# Fitting a nanobody to the helices of an HxlR family regulator

How does a protein grip a helical surface where oily and charged groups sit side by side? Leucines and a phenylalanine offer surface to bury, but the glutamates, lysines and arginine among them are costly to strip of water without a polar partner. That is the problem posed by our target, a bacterial transcriptional regulator of the HxlR family.

The target sequence: MKKQRKPSDFCCPVELTLNVIGGKWKSVILFYLINKGTLRFNEFRRLMPRITLQMLTNQLRELEVDGVVHREVYPQVPPKVEYSLTPFGKSLEPIILLMLEWGRRHEKRLLAGTGEGAEAPLEEMGAPVEVPVRPPRRAYPGRA

The starting binder, a nanobody: EVQLVESGGGLVQAGGSLRLSCVASGIILEGYILAWYRQPPGNERDWVATISPHSTVYADSVKGRFTVSRDNAKNTLYLQMNSLEPEDTATYYCWDWDRKIWGQGTLVTVSS

Predicted starting complex, target first:
Amino acid sequence: MKKQRKPSDFCCPVELTLNVIGGKWKSVILFYLINKGTLRFNEFRRLMPRITLQMLTNQLRELEVDGVVHREVYPQVPPKVEYSLTPFGKSLEPIILLMLEWGRRHEKRLLAGTGEGAEAPLEEMGAPVEVPVRPPRRAYPGRA
Amino acid sequence: EVQLVESGGGLVQAGGSLRLSCVASGIILEGYILAWYRQPPGNERDWVATISPHSTVYADSVKGRFTVSRDNAKNTLYLQMNSLEPEDTATYYCWDWDRKIWGQGTLVTVSS
Repeated sequence: MKKQRKPSDFCCPVELTLNVIGGKWKSVILFYLINKGTLRFNEFRRLMPRITLQMLTNQLRELEVDGVVHREVYPQVPPKVEYSLTPFGKSLEPIILLMLEWGRRHEKRLLAGTGEGAEAPLEEMGAPVEVPVRPPRRAYPGRA
Repeated sequence: EVQLVESGGGLVQAGGSLRLSCVASGIILEGYILAWYRQPPGNERDWVATISPHSTVYADSVKGRFTVSRDNAKNTLYLQMNSLEPEDTATYYCWDWDRKIWGQGTLVTVSS
């Protein structure tokens, strides 16, 4: 776990939470791990196409150091690397779910009140699409 | 064909209870983030509750009255609604956050 802490400098526990999930990308990474279970590095890049390689590397490393994300390396050629939530990371799920739904509920307002982005996904019936079904993996590293 | 189909809606007196079901076909619900939304007459869809593999969260207006659960063996998401109020009148939809699909909706009418 990362030891980056300043107990005497924080004003409330929200700051402690933000040290773990703050910034643009960490909460989004956690959402995808909750929703997909286990992901490889390039799968994150596909889901978040605007993140740079260096930024994704740093975000995942910080989440791993903080004990929120587990990184598993499978010894093969080339090596397979997978990311999943630790048990500690799973405790963040209610927070991430509330962030998700708050953002969706207020999307029109947050897009400067003139945007229409929130209406399309909520009001349209989903079209039938073949979606690859991925069995959920345990967030704790499994042995083959 | 991938579909979500809600059922269990109907007319109920205030203070009553209903249980809604959302049955999936063509996909498996286990392990995914799923949600219930509702659309009151003449209004936008509003969030009700969201369930992930290890957590469930609720809108403040339904806490203590509504419970989400899932039955993985039946590939079904449930919404148990107790202590219904006229303000709960709406078409209720299930939503899959991964596949981004809506169900067709089921109408709940709560009479005073």

Numbering runs sequentially along each chain, without an antibody scheme. All the structures and binding outcomes here are computed, and none is measured. Each round is compared with the parent sequence, the best design so far.

## Round 1: S to Y at position 52

This CDR2 substitution is predicted to bind far worse. The serine hydrogen-bonds to target E93 and lies against target L97, whereas with tyrosine the model cannot place the nanobody reliably. The ring probably needs more room than this spot offers.

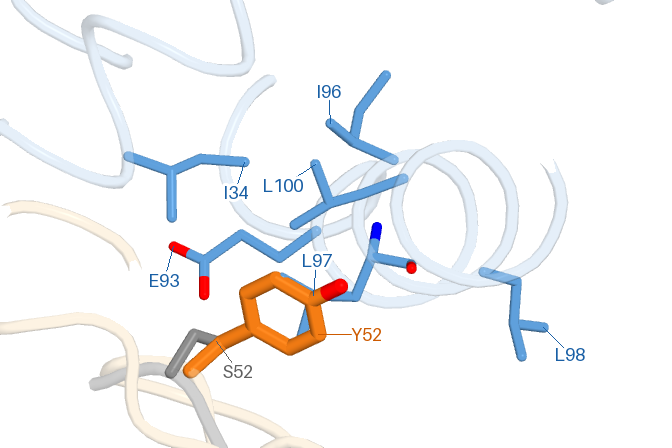
S to Y at position 52, overlaid on the parent pose near target E93 and L97, with the old side chain gray, the new one orange and target residues blue. Dashes in these pictures mark polar contacts in a single prediction; the text follows the consensus of the predictions, so the two can differ.

## Round 2: I to G at position 33

The variant ranks much lower. In CDR1, the isoleucine nestles against target F31, I34, N35 and L97. Glycine gives no dependable pose, plausibly because it leaves this largely hydrophobic patch uncovered.

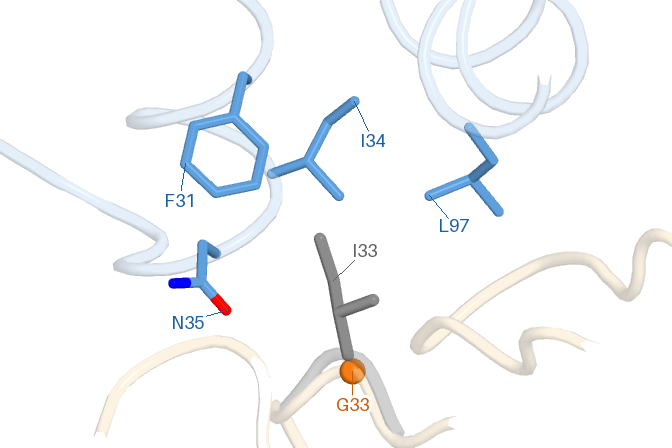
I to G at position 33, overlaid on the parent pose beside target F31, I34, N35 and L97.

## Round 3: W to R at position 97

Predicted binding is sharply reduced. This CDR3 tryptophan covers target L100, E101 and R104 and hydrogen-bonds to E101. Arginine might pair with that glutamate, but no trustworthy pose emerges. It lacks the broad ring, and target R104 may repel it.

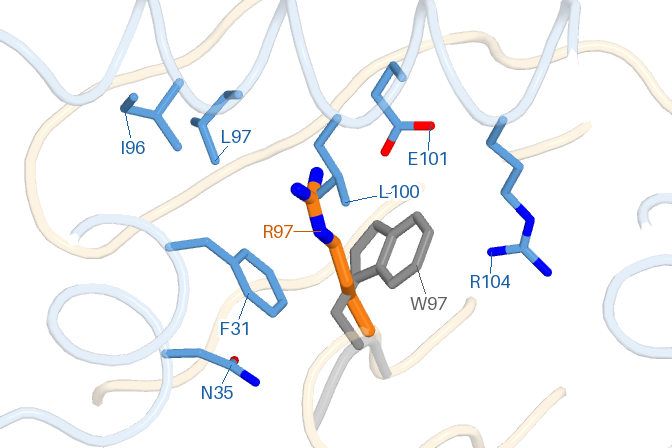
W to R at position 97, overlaid on the parent pose near target L100, E101 and R104.

## Round 4: D to Q at position 98

Here the nanobody is less likely to bind, by the model. The CDR3 aspartate hydrogen-bonds to target N35 and forms a salt bridge with target K36. Glutamine still touches both but makes neither bond, and the pose shifts. It seems to give up those interactions without offering much in exchange.

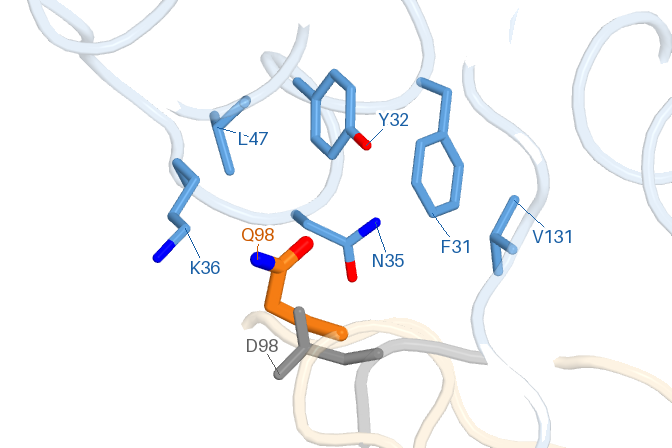
D to Q at position 98, with target N35 and K36.

## Round 5: Y to L at position 32

This substitution is predicted to strengthen binding, and the variant becomes the parent sequence. The CDR1 tyrosine only grazes target N35, while leucine meets V133 in the target's tail. The pose shifts, and binder D98 loses its packing against target N35. The new hydrophobic contact may help, though we cannot separate it from the overall movement.

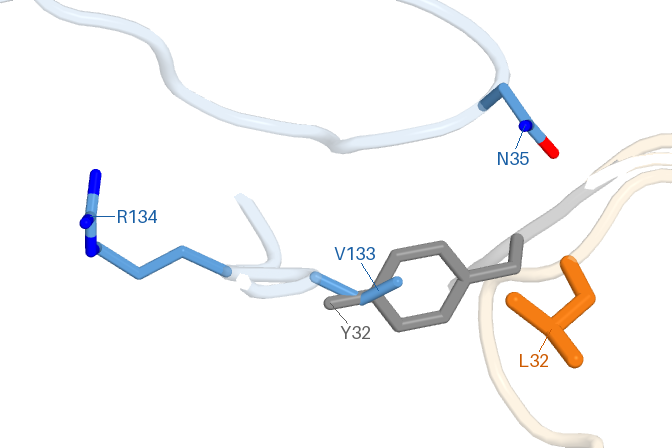
Y to L at position 32, with target N35, V133 and R134.

## Round 6: I to K at position 33

Lysine ranks far lower. The parent's isoleucine sits against target F31, I34, N35 and L97, now with a backbone hydrogen bond to N35 too. With lysine the model finds no convincing arrangement, as we might expect from pushing a charge into mostly nonpolar surroundings.

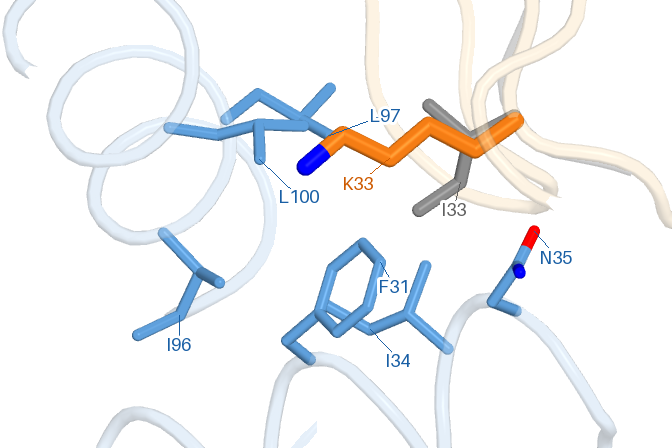
I to K at position 33, overlaid on the parent pose near target F31, I34 and L97.

## Round 7: T to F at position 50

The variant is predicted to bind much worse. This CDR2 threonine touches target L97 and E101 and hydrogen-bonds to the glutamate. Phenylalanine removes the hydroxyl and adds bulk, and either could explain why its pose is uncertain.

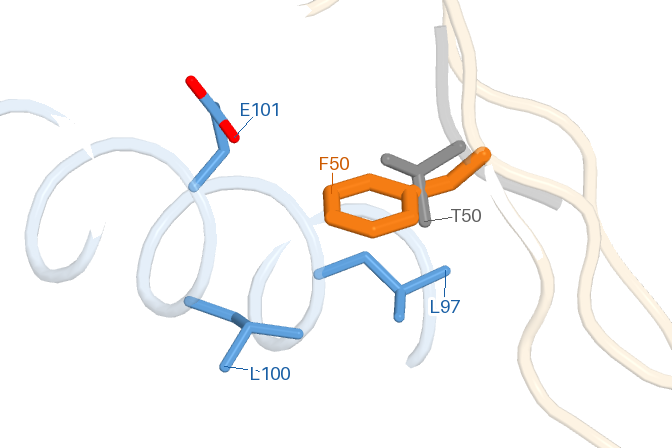
T to F at position 50, with target L97, L100 and E101.

## Round 8: S to E at position 52

Glutamate is predicted to weaken binding greatly. Where serine bonds to target E93 and touches L97, we now have a longer, acidic side chain and no reliable pose. As with tyrosine, crowding is a likely cause, perhaps compounded by repulsion from E93.

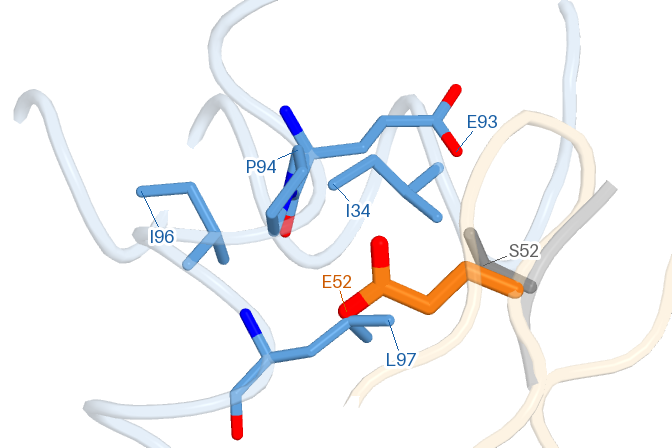
S to E at position 52, overlaid on the parent pose near target E93, P94 and L97.

## Round 9: I to Y at position 33

This variant ranks far below the parent sequence. Isoleucine's fit against target F31, I34, N35 and L97 gives way to an unresolved pose. Taken with glycine and lysine, tyrosine suggests that the patch needs a nonpolar side chain of moderate size.

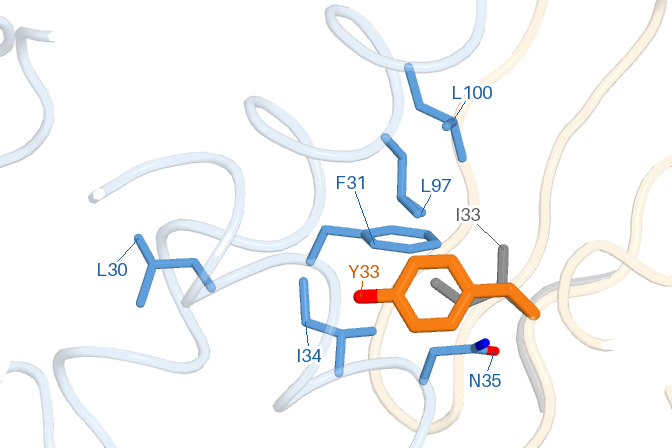
I to Y at position 33, overlaid on the parent pose beside target F31, I34, N35 and L97.

## Round 10: S to V at position 55

Predicted binding is reduced. Serine and valine both contact target E93 and P94, but neighboring binder H54 loses its backbone hydrogen bond to E93. The branched side chain may nudge the CDR2 loop out of position.

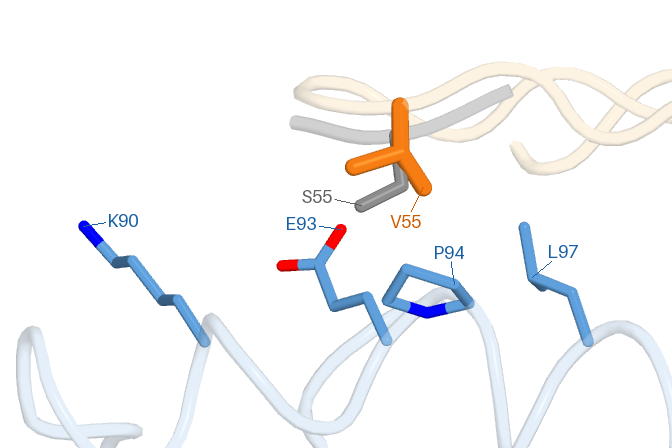
S to V at position 55, with target E93 and P94.

## Round 11: V to L at position 57

The model makes this variant much less likely to bind. The CDR2 valine rests on target P94, L97 and L98, and leucine misses P94. Binder W47 also loses contact with target L98, and binder W97 its packing against target E101. One extra carbon apparently unsettles the fit well beyond its own position.

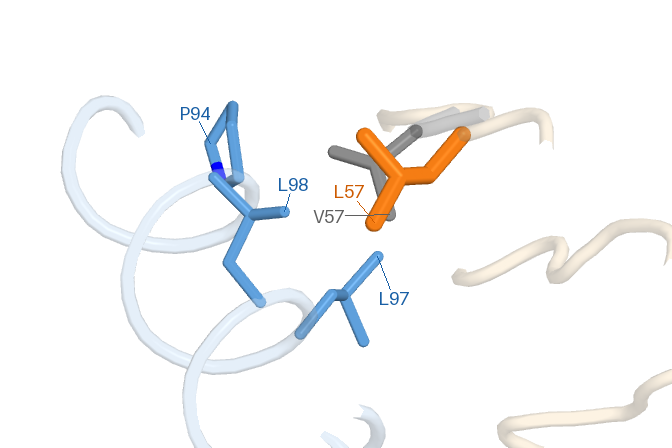
V to L at position 57, with target P94, L97 and L98.

## Round 12: S to G at position 52

Glycine ranks higher and is carried forward. It gives up serine's hydrogen bond and only brushes target E93 and L97, and binder I33 loses its backbone bond to target N35. However, binder P53 now reaches target I34, and binder S55 bonds to E93 through both backbone and side chain. Removing the side chain seems to let the loop settle, consistent with the crowding we suspect for tyrosine and glutamate.

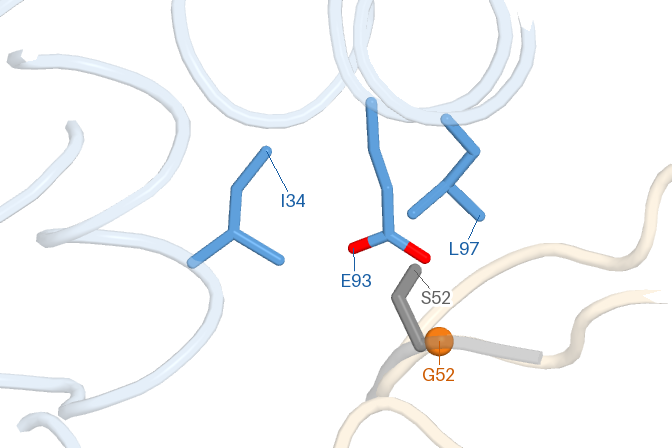
S to G at position 52, with target I34, E93 and L97.

## Round 13: G to L at position 52, S to M at position 55, W to S at position 97

Together these are predicted to bind far worse, and the model cannot settle on a pose. Leucine adds bulk where glycine skims target E93 and L97. Methionine removes the hydroxyl that bonds to E93, and serine removes the ring covering target L100, E101 and R104. Each is a plausible cause, but this round cannot distinguish them.

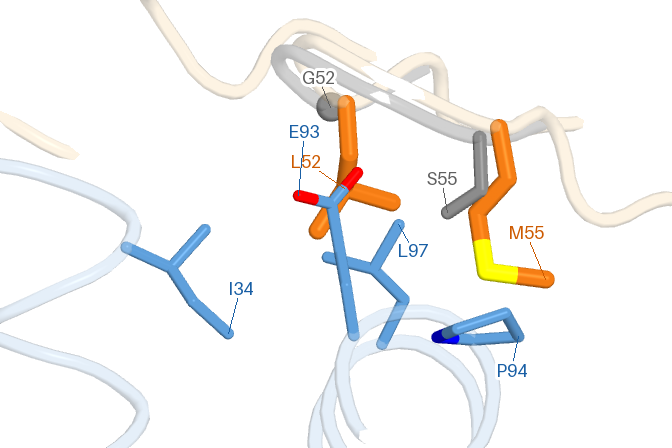
G to L at position 52 and S to M at position 55, overlaid on the parent pose near target E93, P94 and L97.

## Round 14: P to R at position 53, D to L at position 98, R to H at position 99

Predicted binding is improved, and all three substitutions enter the parent sequence. Where proline touches target I34, arginine hydrogen-bonds to the backbone of target I34 and N35, while its own backbone bonds to target E93. Leucine trades aspartate's polar bonds for packing against target Y32, N35 and K36, so the salt bridge is dispensable in this setting. Neither residue at position 99 makes a lasting target contact.

Elsewhere, binder L32 moves from target V133 to N35, binder I33 regains its backbone bond to N35, and binder W97 reaches target F31. No single substitution can take the credit.

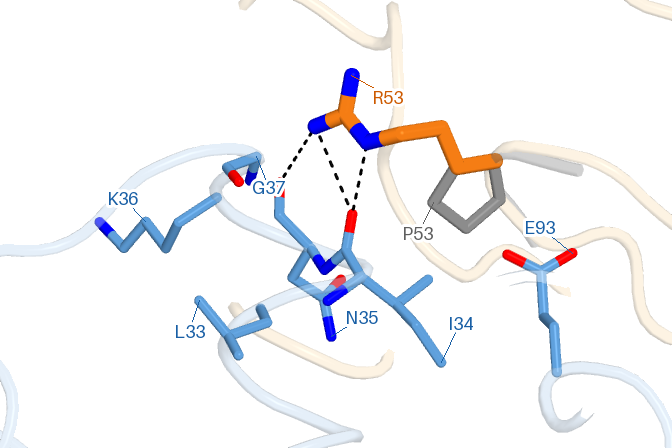
P to R at position 53, with the old binder overlaid on the new pose near target I34, N35 and E93.

## Round 15: A to Y at position 35

Tyrosine ranks far lower, so the parent sequence stands. This CDR1 alanine makes only glancing contact with target E101, and the variant has no dependable pose. A light contact need not mean spare room, and the ring probably crowds the interface.

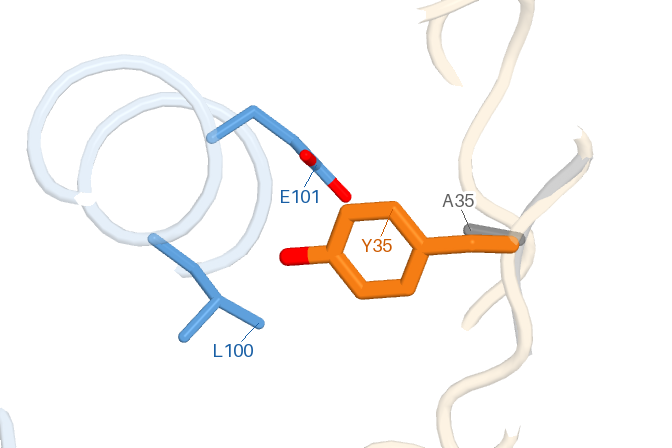
A to Y at position 35, overlaid on the parent pose near target L100 and E101.

## What this target wants from a binder

The best design comes from round 14: EVQLVESGGGLVQAGGSLRLSCVASGIILEGLILAWYRQPPGNERDWVATIGRHSTVYADSVKGRFTVSRDNAKNTLYLQMNSLEPEDTATYYCWDWLHKIWGQGTLVTVSS

It carries L32, G52, R53, L98 and H99, ranks far above the start, and has a confidently predicted interface.

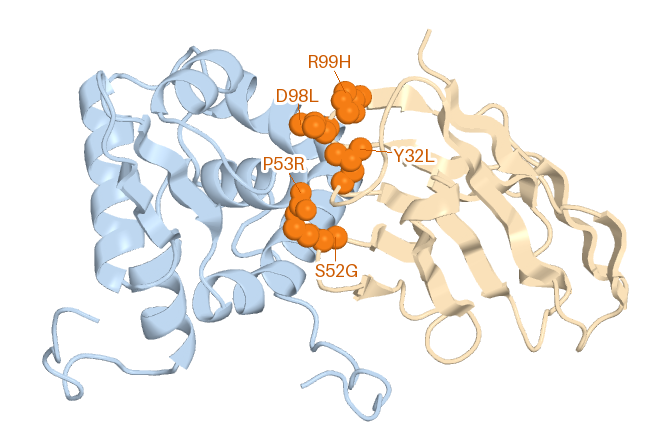
The final complex, with the target pale blue, the binder pale orange and side chains that differ from the start as orange spheres.

The predictions favor closely sized hydrophobic residues on the binder: I33 against target F31, I34 and L97, V57 against target P94, L97 and L98, and W97 across target F31, L100, E101 and R104. Framework residues Y37, W47 and W102, with CDR3 W95, extend this surface, though none is varied here.

The target's glutamates appear to want hydrogen-bond donors. Binder Y37, T50 and W97 serve E101, while S55 and the CDR2 backbone, freed perhaps by G52, serve E93. Around target N35, the predictions favor binder L32 and, as part of a combined change, R53 and L98.

They argue against bulk at binder positions 35, 50 and 52, against valine at 55 or leucine at 57, and against arginine in place of W97. At position 33, avoid an empty space, a charge or a large ring.